The target was a bacterial CARD domain-containing protein.

Target sequence: MEQREIELIEQLVGQDSEINALWNQHNEFKKLIDKMEAKSYLSDTETQEVKELKKKKLAGKTKLQALLDKHK

Starting nanobody, numbered sequentially along the chain: QVQLQESGGGLVQAGSSLRLACAATGSFDYLLRMGWYRQAPGKQRGMVAIIASSGGADYADSVKGRFTISRDNAKNTVYLQMNSLKPEDTATYYCHARALVQRGSRYSLEEYWGQGTQVTVSS

Here is the predicted structure of the unmutated complex.
Amino acid sequence: MEQREIELIEQLVGQDSEINALWNQHNEFKKLIDKMEAKSYLSDTETQEVKELKKKKLAGKTKLQALLDKHK
Amino acid sequence: QVQLQESGGGLVQAGSSLRLACAATGSFDYLLRMGWYRQAPGKQRGMVAIIASSGGADYADSVKGRFTISRDNAKNTVYLQMNSLKPEDTATYYCHARALVQRGSRYSLEEYWGQGTQVTVSS
């Protein structure tokens, strides 16, 4: 996500509850994914779990970007 | 919170089949993994089978070819079909889940266990 988009999000989180919720979700999923991927080994099942979390993060990011487009 | 309720255990003769079920209820965003562990008297709890939400599964060597794990994501339920049961399969079988849970503004991966269901295989 581009720095200019991040700056716009941070301006809007105090005034748009949906943007605030999606931005929080994005950052929380990034933390969970980064923690799992920092392990030296992931089992086949854990690899699929990370893939599912990344899919959820992408869906949220897409919705967030659509909301930002309404403010551009 | 997630609650896991097992069913389907019992006493059977060697060579028989049983099907275990475990339904997840409560407050969670997503069940990433469900599975079954077992513990015989005097032994440590060990993995039997685990399945990701996408359907990929892992099995303990001792049950490969005899046990099949499956899940119904719409019902948040995992099943263990146990065929060709042996006396060494005798154990308490515990349902396990790893869930994505939202607590306020935080998200975490949390693990949950059922209370267990007894499977006894007589010769």

All structures and binding outcomes described here were computed, not measured.

The first variant carried D58E in the binder's CDR2. Asp58 hydrogen-bonded to target Thr45 and sat near the like charge of target Asp44. The swap was annotated as strongly affinity-enhancing in the prediction. Glu58 was still near that negative charge, but it packed against Thr45 and hydrogen-bonded to the backbone of Asp44. Its extra methylene probably gave it the reach for a better fit. This variant became the template, the design on which further swaps were made.

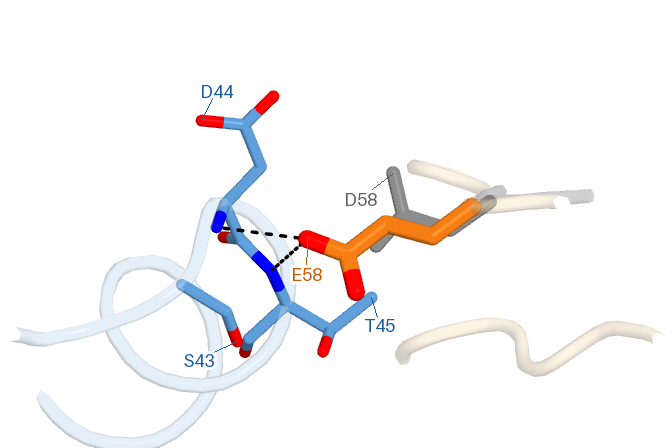
D58E beside target Ser43, Asp44 and Thr45, with the old side chain gray, the new one orange and target residues blue. Throughout, dashed lines are the polar contacts of just the one model drawn; the text follows the consensus of the predictions, so the two can differ.

E58Q+Y107N changed that glutamate along with a CDR3 tyrosine. Tyr107 lay against target Gln25, Glu28 and Phe29, hydrogen-bonding to Gln25 and making a backbone hydrogen bond with Glu28. The predicted verdict was a large loss. No reliable binding pose emerged, so there were no new contacts to read. Removing a broad aromatic surface was a plausible cause, though the lost charge at 58 could also have mattered. The template stayed as it was.

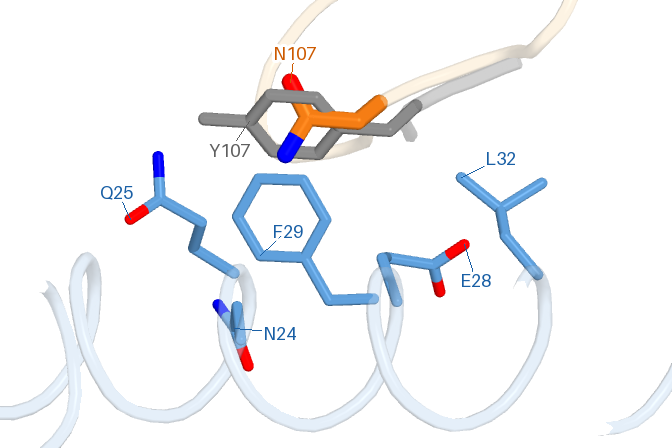
Y107N with target Asn24, Gln25, Glu28, Phe29 and Leu32.

L32Y+S53V altered the binder's Leu32 in CDR1, which rested on target Glu49 and Leu53, and Ser53 in CDR2, which only grazed target Glu52. Predicted affinity after these swaps was sharply reduced. The complex could not be modelled with confidence. Tyrosine may have been too bulky for the leucine's space, but the valine's effect could not be separated, and neither was kept.

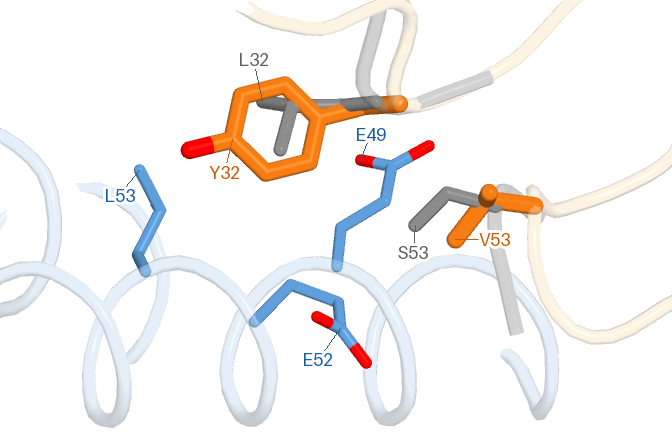
L32Y+S53V with target Glu49, Glu52 and Leu53.

R106N replaced a CDR3 arginine that made only glancing contact with target Glu28. The computed annotation was strongly affinity-reducing. This variant had no trustworthy pose either and was dropped. So small a contact did not explain the result, although the arginine might have supported the loop's shape or drawn it toward the acidic Glu28.

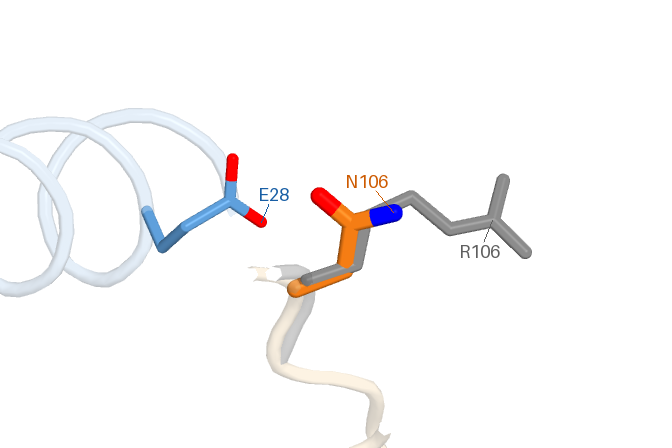
R106N near target Glu28.

S105Q+Y107A changed Ser105, a CDR3 residue with a backbone hydrogen bond to target Asn24, and Tyr107, which covered target Gln25, Glu28 and Phe29. The pair came out as a large predicted loss. Gln105 hydrogen-bonded to Asn24 and packed against it and target Ala21, while Ala107 retained only the backbone bond to Glu28. The glutamine's new contacts probably could not make up for the missing ring. The template was unchanged.

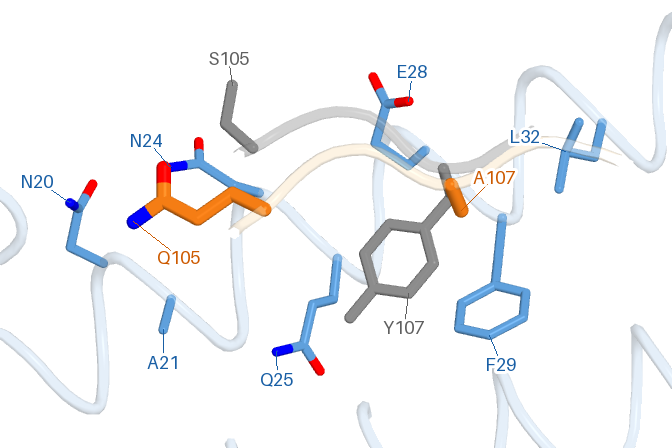
S105Q+Y107A with target Asn24, Gln25, Glu28, Phe29 and neighboring residues.

E58D+R106S restored the original aspartate where Glu58 met target Asp44 and Thr45, and replaced the arginine that brushed target Glu28. Modelled affinity fell steeply. Asp58 hydrogen-bonded to the side chain and backbone of Thr45 but lacked the glutamate's packing and its bond to the Asp44 backbone. Ser106 hardly reached Glu28. Undoing the first swap could have accounted for much of the drop, leaving the serine's share unknown. Both were discarded.

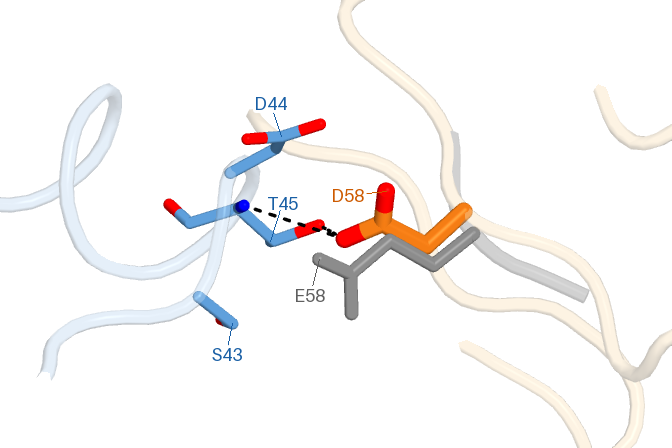
E58D with target Ser43, Asp44 and Thr45.

L32I+S105M changed the binder leucine lying on target Glu49 and Leu53, and the serine bonded to target Asn24. The prediction labelled the pair affinity-reducing. Ile32 kept the same partners, and Met105 added packing on Asn24 while preserving the backbone bond. Elsewhere, binder Tyr30 stopped packing on target Glu52, and binder Leu109 came off target Met36. Swaps that looked harmless locally seemed to have loosened the fit at a distance, and they were not adopted.

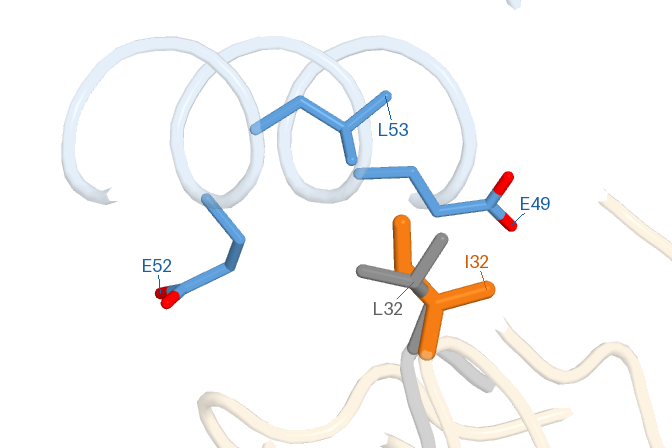
L32I with target Glu49, Glu52 and Leu53.

I50Y+L100M replaced Ile50 in CDR2, which packed on target Thr45, and Leu100 in CDR3, which contacted target Phe29 and Leu53. The computed verdict was a heavy loss. The binder shifted, with Tyr50 still on Thr45 and Met100 now on target Glu28 and Phe29. Binder Tyr30 traded target Glu52 for Phe29, binder Leu32 traded target Glu49 for Lys56, and binder Ser54 picked up packing on Glu52. Either new side chain might have pushed the surfaces out of register. The template was retained.

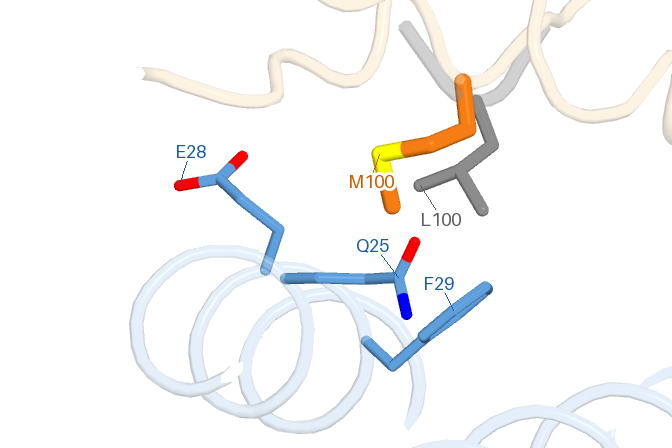
L100M with target Gln25, Glu28 and Phe29, with the old binder laid onto the new pose.

R33A+R98Y swapped Arg33 in CDR1 and Arg98 in CDR3. Both formed salt bridges with target Glu49, and Arg33 also packed against it. Expected affinity was greatly reduced. No dependable pose was found, plausibly because Glu49 had been left without either positive partner. The discarded pair could not show which arginine mattered more.

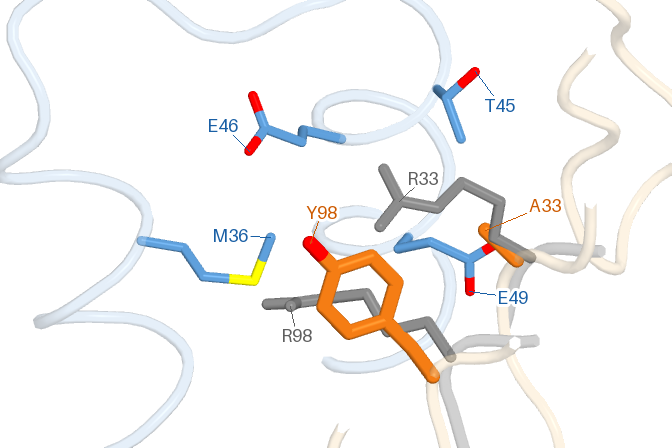
R33A+R98Y with target Met36, Thr45, Glu46 and Glu49.

L100P changed only the leucine that sat against target Phe29 and Leu53. It was annotated as lowering predicted affinity. Pro100 made just faint contact with the target's Leu32 and Leu53. Binder Arg98 gained a salt bridge to target Glu46, but binder Tyr30 lost its hydrogen bond and packing with target Glu52. Proline was probably too short to cover this hydrophobic patch and may also have constrained the loop, so the template kept leucine.

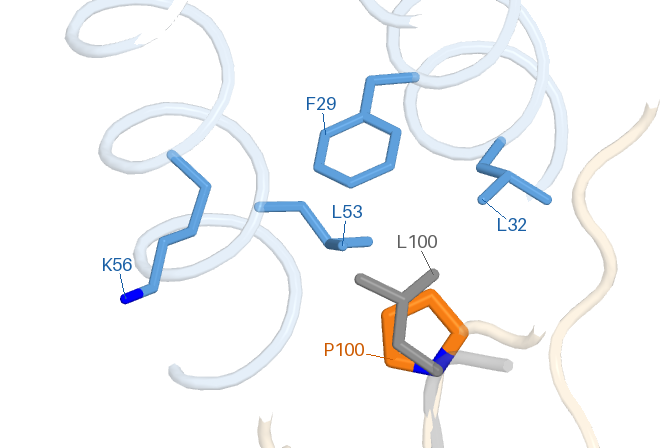
L100P with target Phe29, Leu32, Leu53 and Lys56.

S108K replaced a CDR3 serine that scarcely touched the target's Leu32. The predicted verdict was roughly neutral. Lys108 made no persistent contact with the target, suggesting that this position lay at the margin and had room for a long, charged side chain. The template did not change.

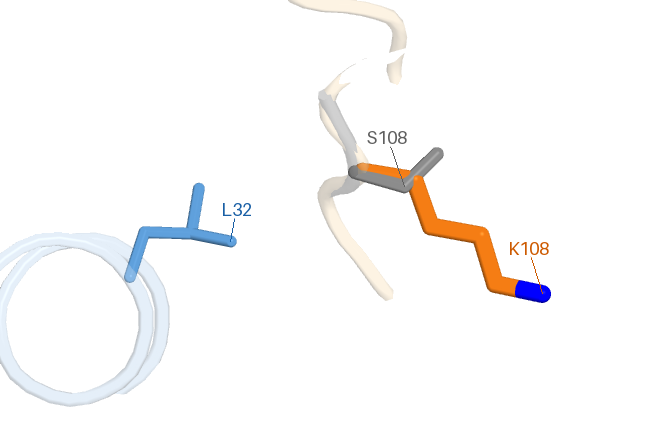
S108K near target Leu32.

S105Y exchanged the serine that had a backbone hydrogen bond to target Asn24. Computed affinity after the swap was much lower. Tyr105 lost that bond and only skimmed target Glu28, while binder Arg106 ended up near the like charge of target Lys31. The large ring probably rearranged this stretch of CDR3, and the variant was set aside.

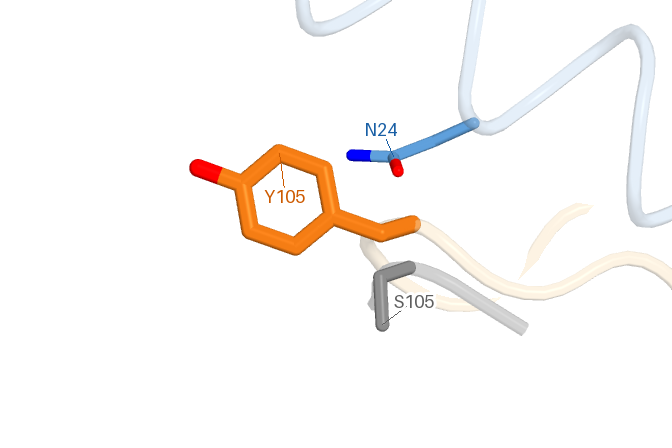
S105Y near target Asn24.

Y30F+L109I changed Tyr30 in CDR1, which hydrogen-bonded to target Glu52 and packed on Glu52 and Lys56, and Leu109 in CDR3, which lay on the target's Leu32 and Met36. The computed annotation was affinity-enhancing. Phe30 kept the packing without the hydrogen bond, Ile109 contacted only Leu32, and binder Arg98 now packed against target Glu49 as well as pairing with its charge. The tyrosine hydroxyl thus appeared dispensable. Closer seating of Arg98 may have helped, but neither swap could be credited alone. This variant became the template.

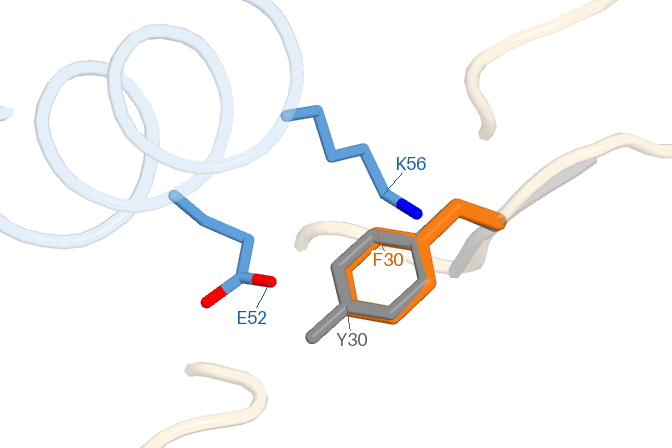
Y30F with target Glu52 and Lys56.

R98I+I109T replaced the Arg98 that engaged target Glu49 and the new isoleucine on the target's Leu32. The modelled verdict was a large loss. The variant could not be placed confidently on the target. One swap removed a charge pair and the other made a hydrophobic contact more polar, so either could have contributed. Neither was carried forward.

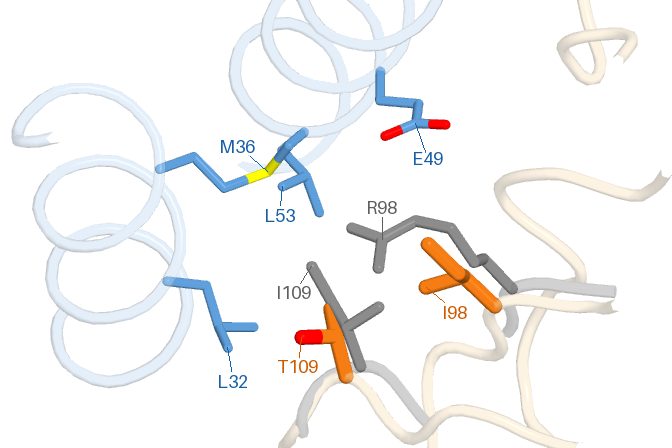
R98I+I109T with target Leu32, Met36, Glu49 and Leu53.

R33S+S108K changed Arg33, which packed on and formed a salt bridge with target Glu49, and Ser108, which lightly touched the target's Leu32. Predicted affinity improved. Ser33 hydrogen-bonded to Glu49, while Lys108 remained marginal. Binder Arg106 gained a salt bridge to target Glu28, and binder Glu58 was no longer close to the charge of target Asp44. Because S108K alone had been neutral on an earlier template, R33S was the likelier contributor. A small polar residue may have relieved crowding at Glu49 while Arg98 supplied the charge. Both swaps entered the template.

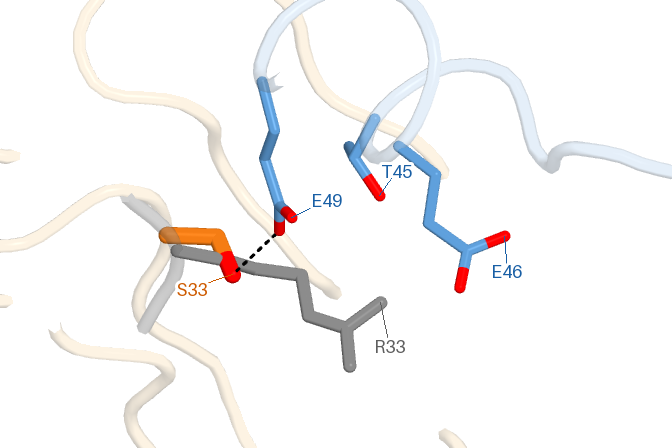
R33S with target Thr45, Glu46 and Glu49.

L32N+R98K altered the binder's Leu32, which packed on target Glu49 and Leu53, and Arg98, which packed and paired with Glu49. The pair was predicted to be strongly affinity-reducing. Asn32 touched Glu49 but not Leu53, and Lys98 formed salt bridges with target Glu46 and Glu49 without the arginine's packing. Binder Ile109 left the target's Leu32, and binder Glu58 moved against the like-charged target Asp44. An added salt bridge apparently could not offset these changes, and the template stood.

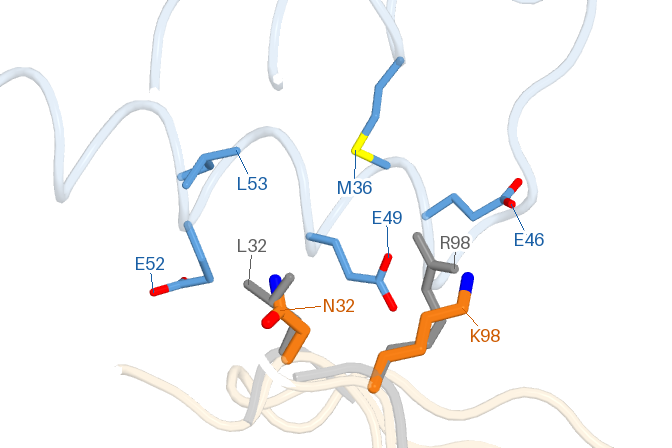
L32N+R98K with target Met36, Glu46, Glu49, Glu52 and Leu53.

R98L changed only the arginine paired with target Glu49. The predicted verdict was a severe loss. Leu98 had no steady hold on the target. Binder Ser33 exchanged its hydrogen bond to Glu49 for a backbone one, and binder Ser53 also began bonding to Glu49, but binder Leu32 and Leu100 both lost target Leu53. The arginine therefore seemed to secure the neighboring hydrophobic contacts as well as supply a charge, and it stayed in the template.

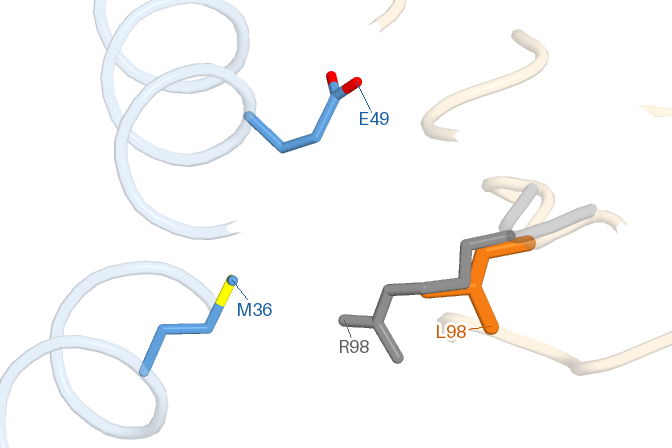
R98L with target Met36 and Glu49.

R106K+Y107F replaced Arg106, now salt-bridged to target Glu28 and near target Lys31, and Tyr107, which hydrogen-bonded to target Gln25 and covered Gln25, Glu28 and Phe29. Computed affinity was essentially unchanged. Lys106 lost the salt bridge and remained near Lys31. Phe107 lost the bond to Gln25 but kept all the packing and the backbone bond to Glu28. This suggested that the ring mattered more than its hydroxyl, and that the salt bridge at 106 was not essential. The template was left alone.

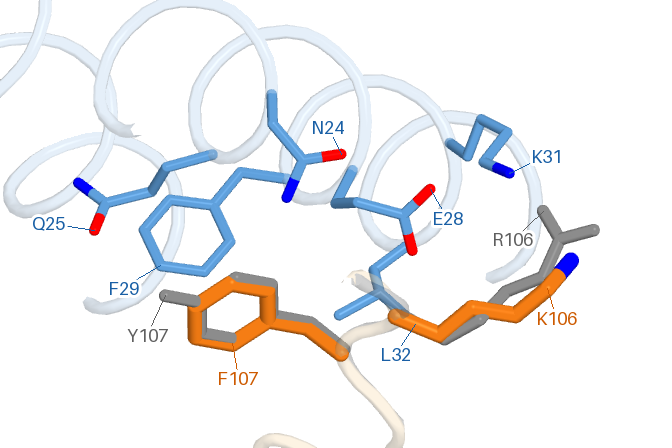
R106K+Y107F with target Gln25, Glu28, Phe29, Lys31 and neighboring residues.

R98W put tryptophan in place of the arginine that packed and paired with target Glu49. Its annotation was a large reduction in predicted affinity. No convincing pose was obtained, and the swap was rejected. As with leucine, an uncharged side chain probably could not stand in for arginine opposite a carboxylate.

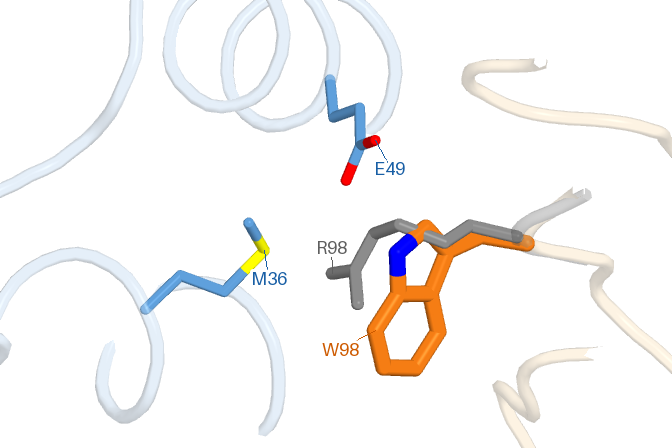
R98W with target Met36 and Glu49, with the variant laid onto the earlier design's pose.

The best design overall was the template carrying Y30F+R33S+D58E+S108K+L109I. It had a confidently modelled interface and was predicted to bind far better than the starting nanobody.

Final sequence: QVQLQESGGGLVQAGSSLRLACAATGSFDFLLSMGWYRQAPGKQRGMVAIIASSGGAEYADSVKGRFTISRDNAKNTVYLQMNSLKPEDTATYYCHARALVQRGSRYKIEEYWGQGTQVTVSS

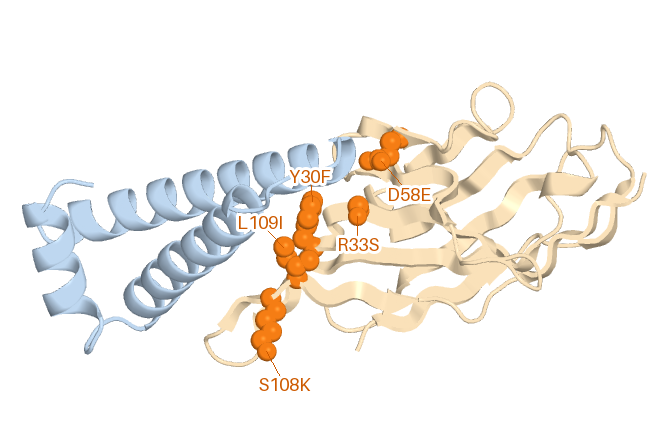
The whole final complex, with the target pale blue, the binder pale orange and the side chains that differ from the start as orange spheres.

Taken together, the predictions favored a binder that paired with target Glu49 and covered the hydrophobic helical surface nearby. Arginine at binder position 98 was the clearest requirement, since every variant lacking it fared far worse, and a small hydrogen-bonding serine suited position 33 alongside it. Glutamate was preferred to aspartate at 58, where it ended up bonding to target Ser43 and Thr45. Binder Ile50 and Ala52 also packed on Thr45, and Ser54 bonded to target Gln48.

For packing, the predictions favored leucines at binder positions 32 and 100 against target Leu53, with Leu100 also reaching Phe29, and isoleucine at 109 against the target's Leu32. Aromatic rings suited 107, over target Gln25, Glu28 and Phe29, and 30, over target Glu52 and Lys56, and neither appeared to need a hydroxyl. Serine at 105 and a positive residue at 106 were the safest choices, while 108 accepted serine or lysine.

The changes to avoid were uncharged residues at 98, proline at 100, tyrosine at 105 and asparagine at 106. Variants that shrank 107, replaced binder Leu32 or enlarged 50 were also predicted to bind worse, though each carried a second swap that may have shared the blame.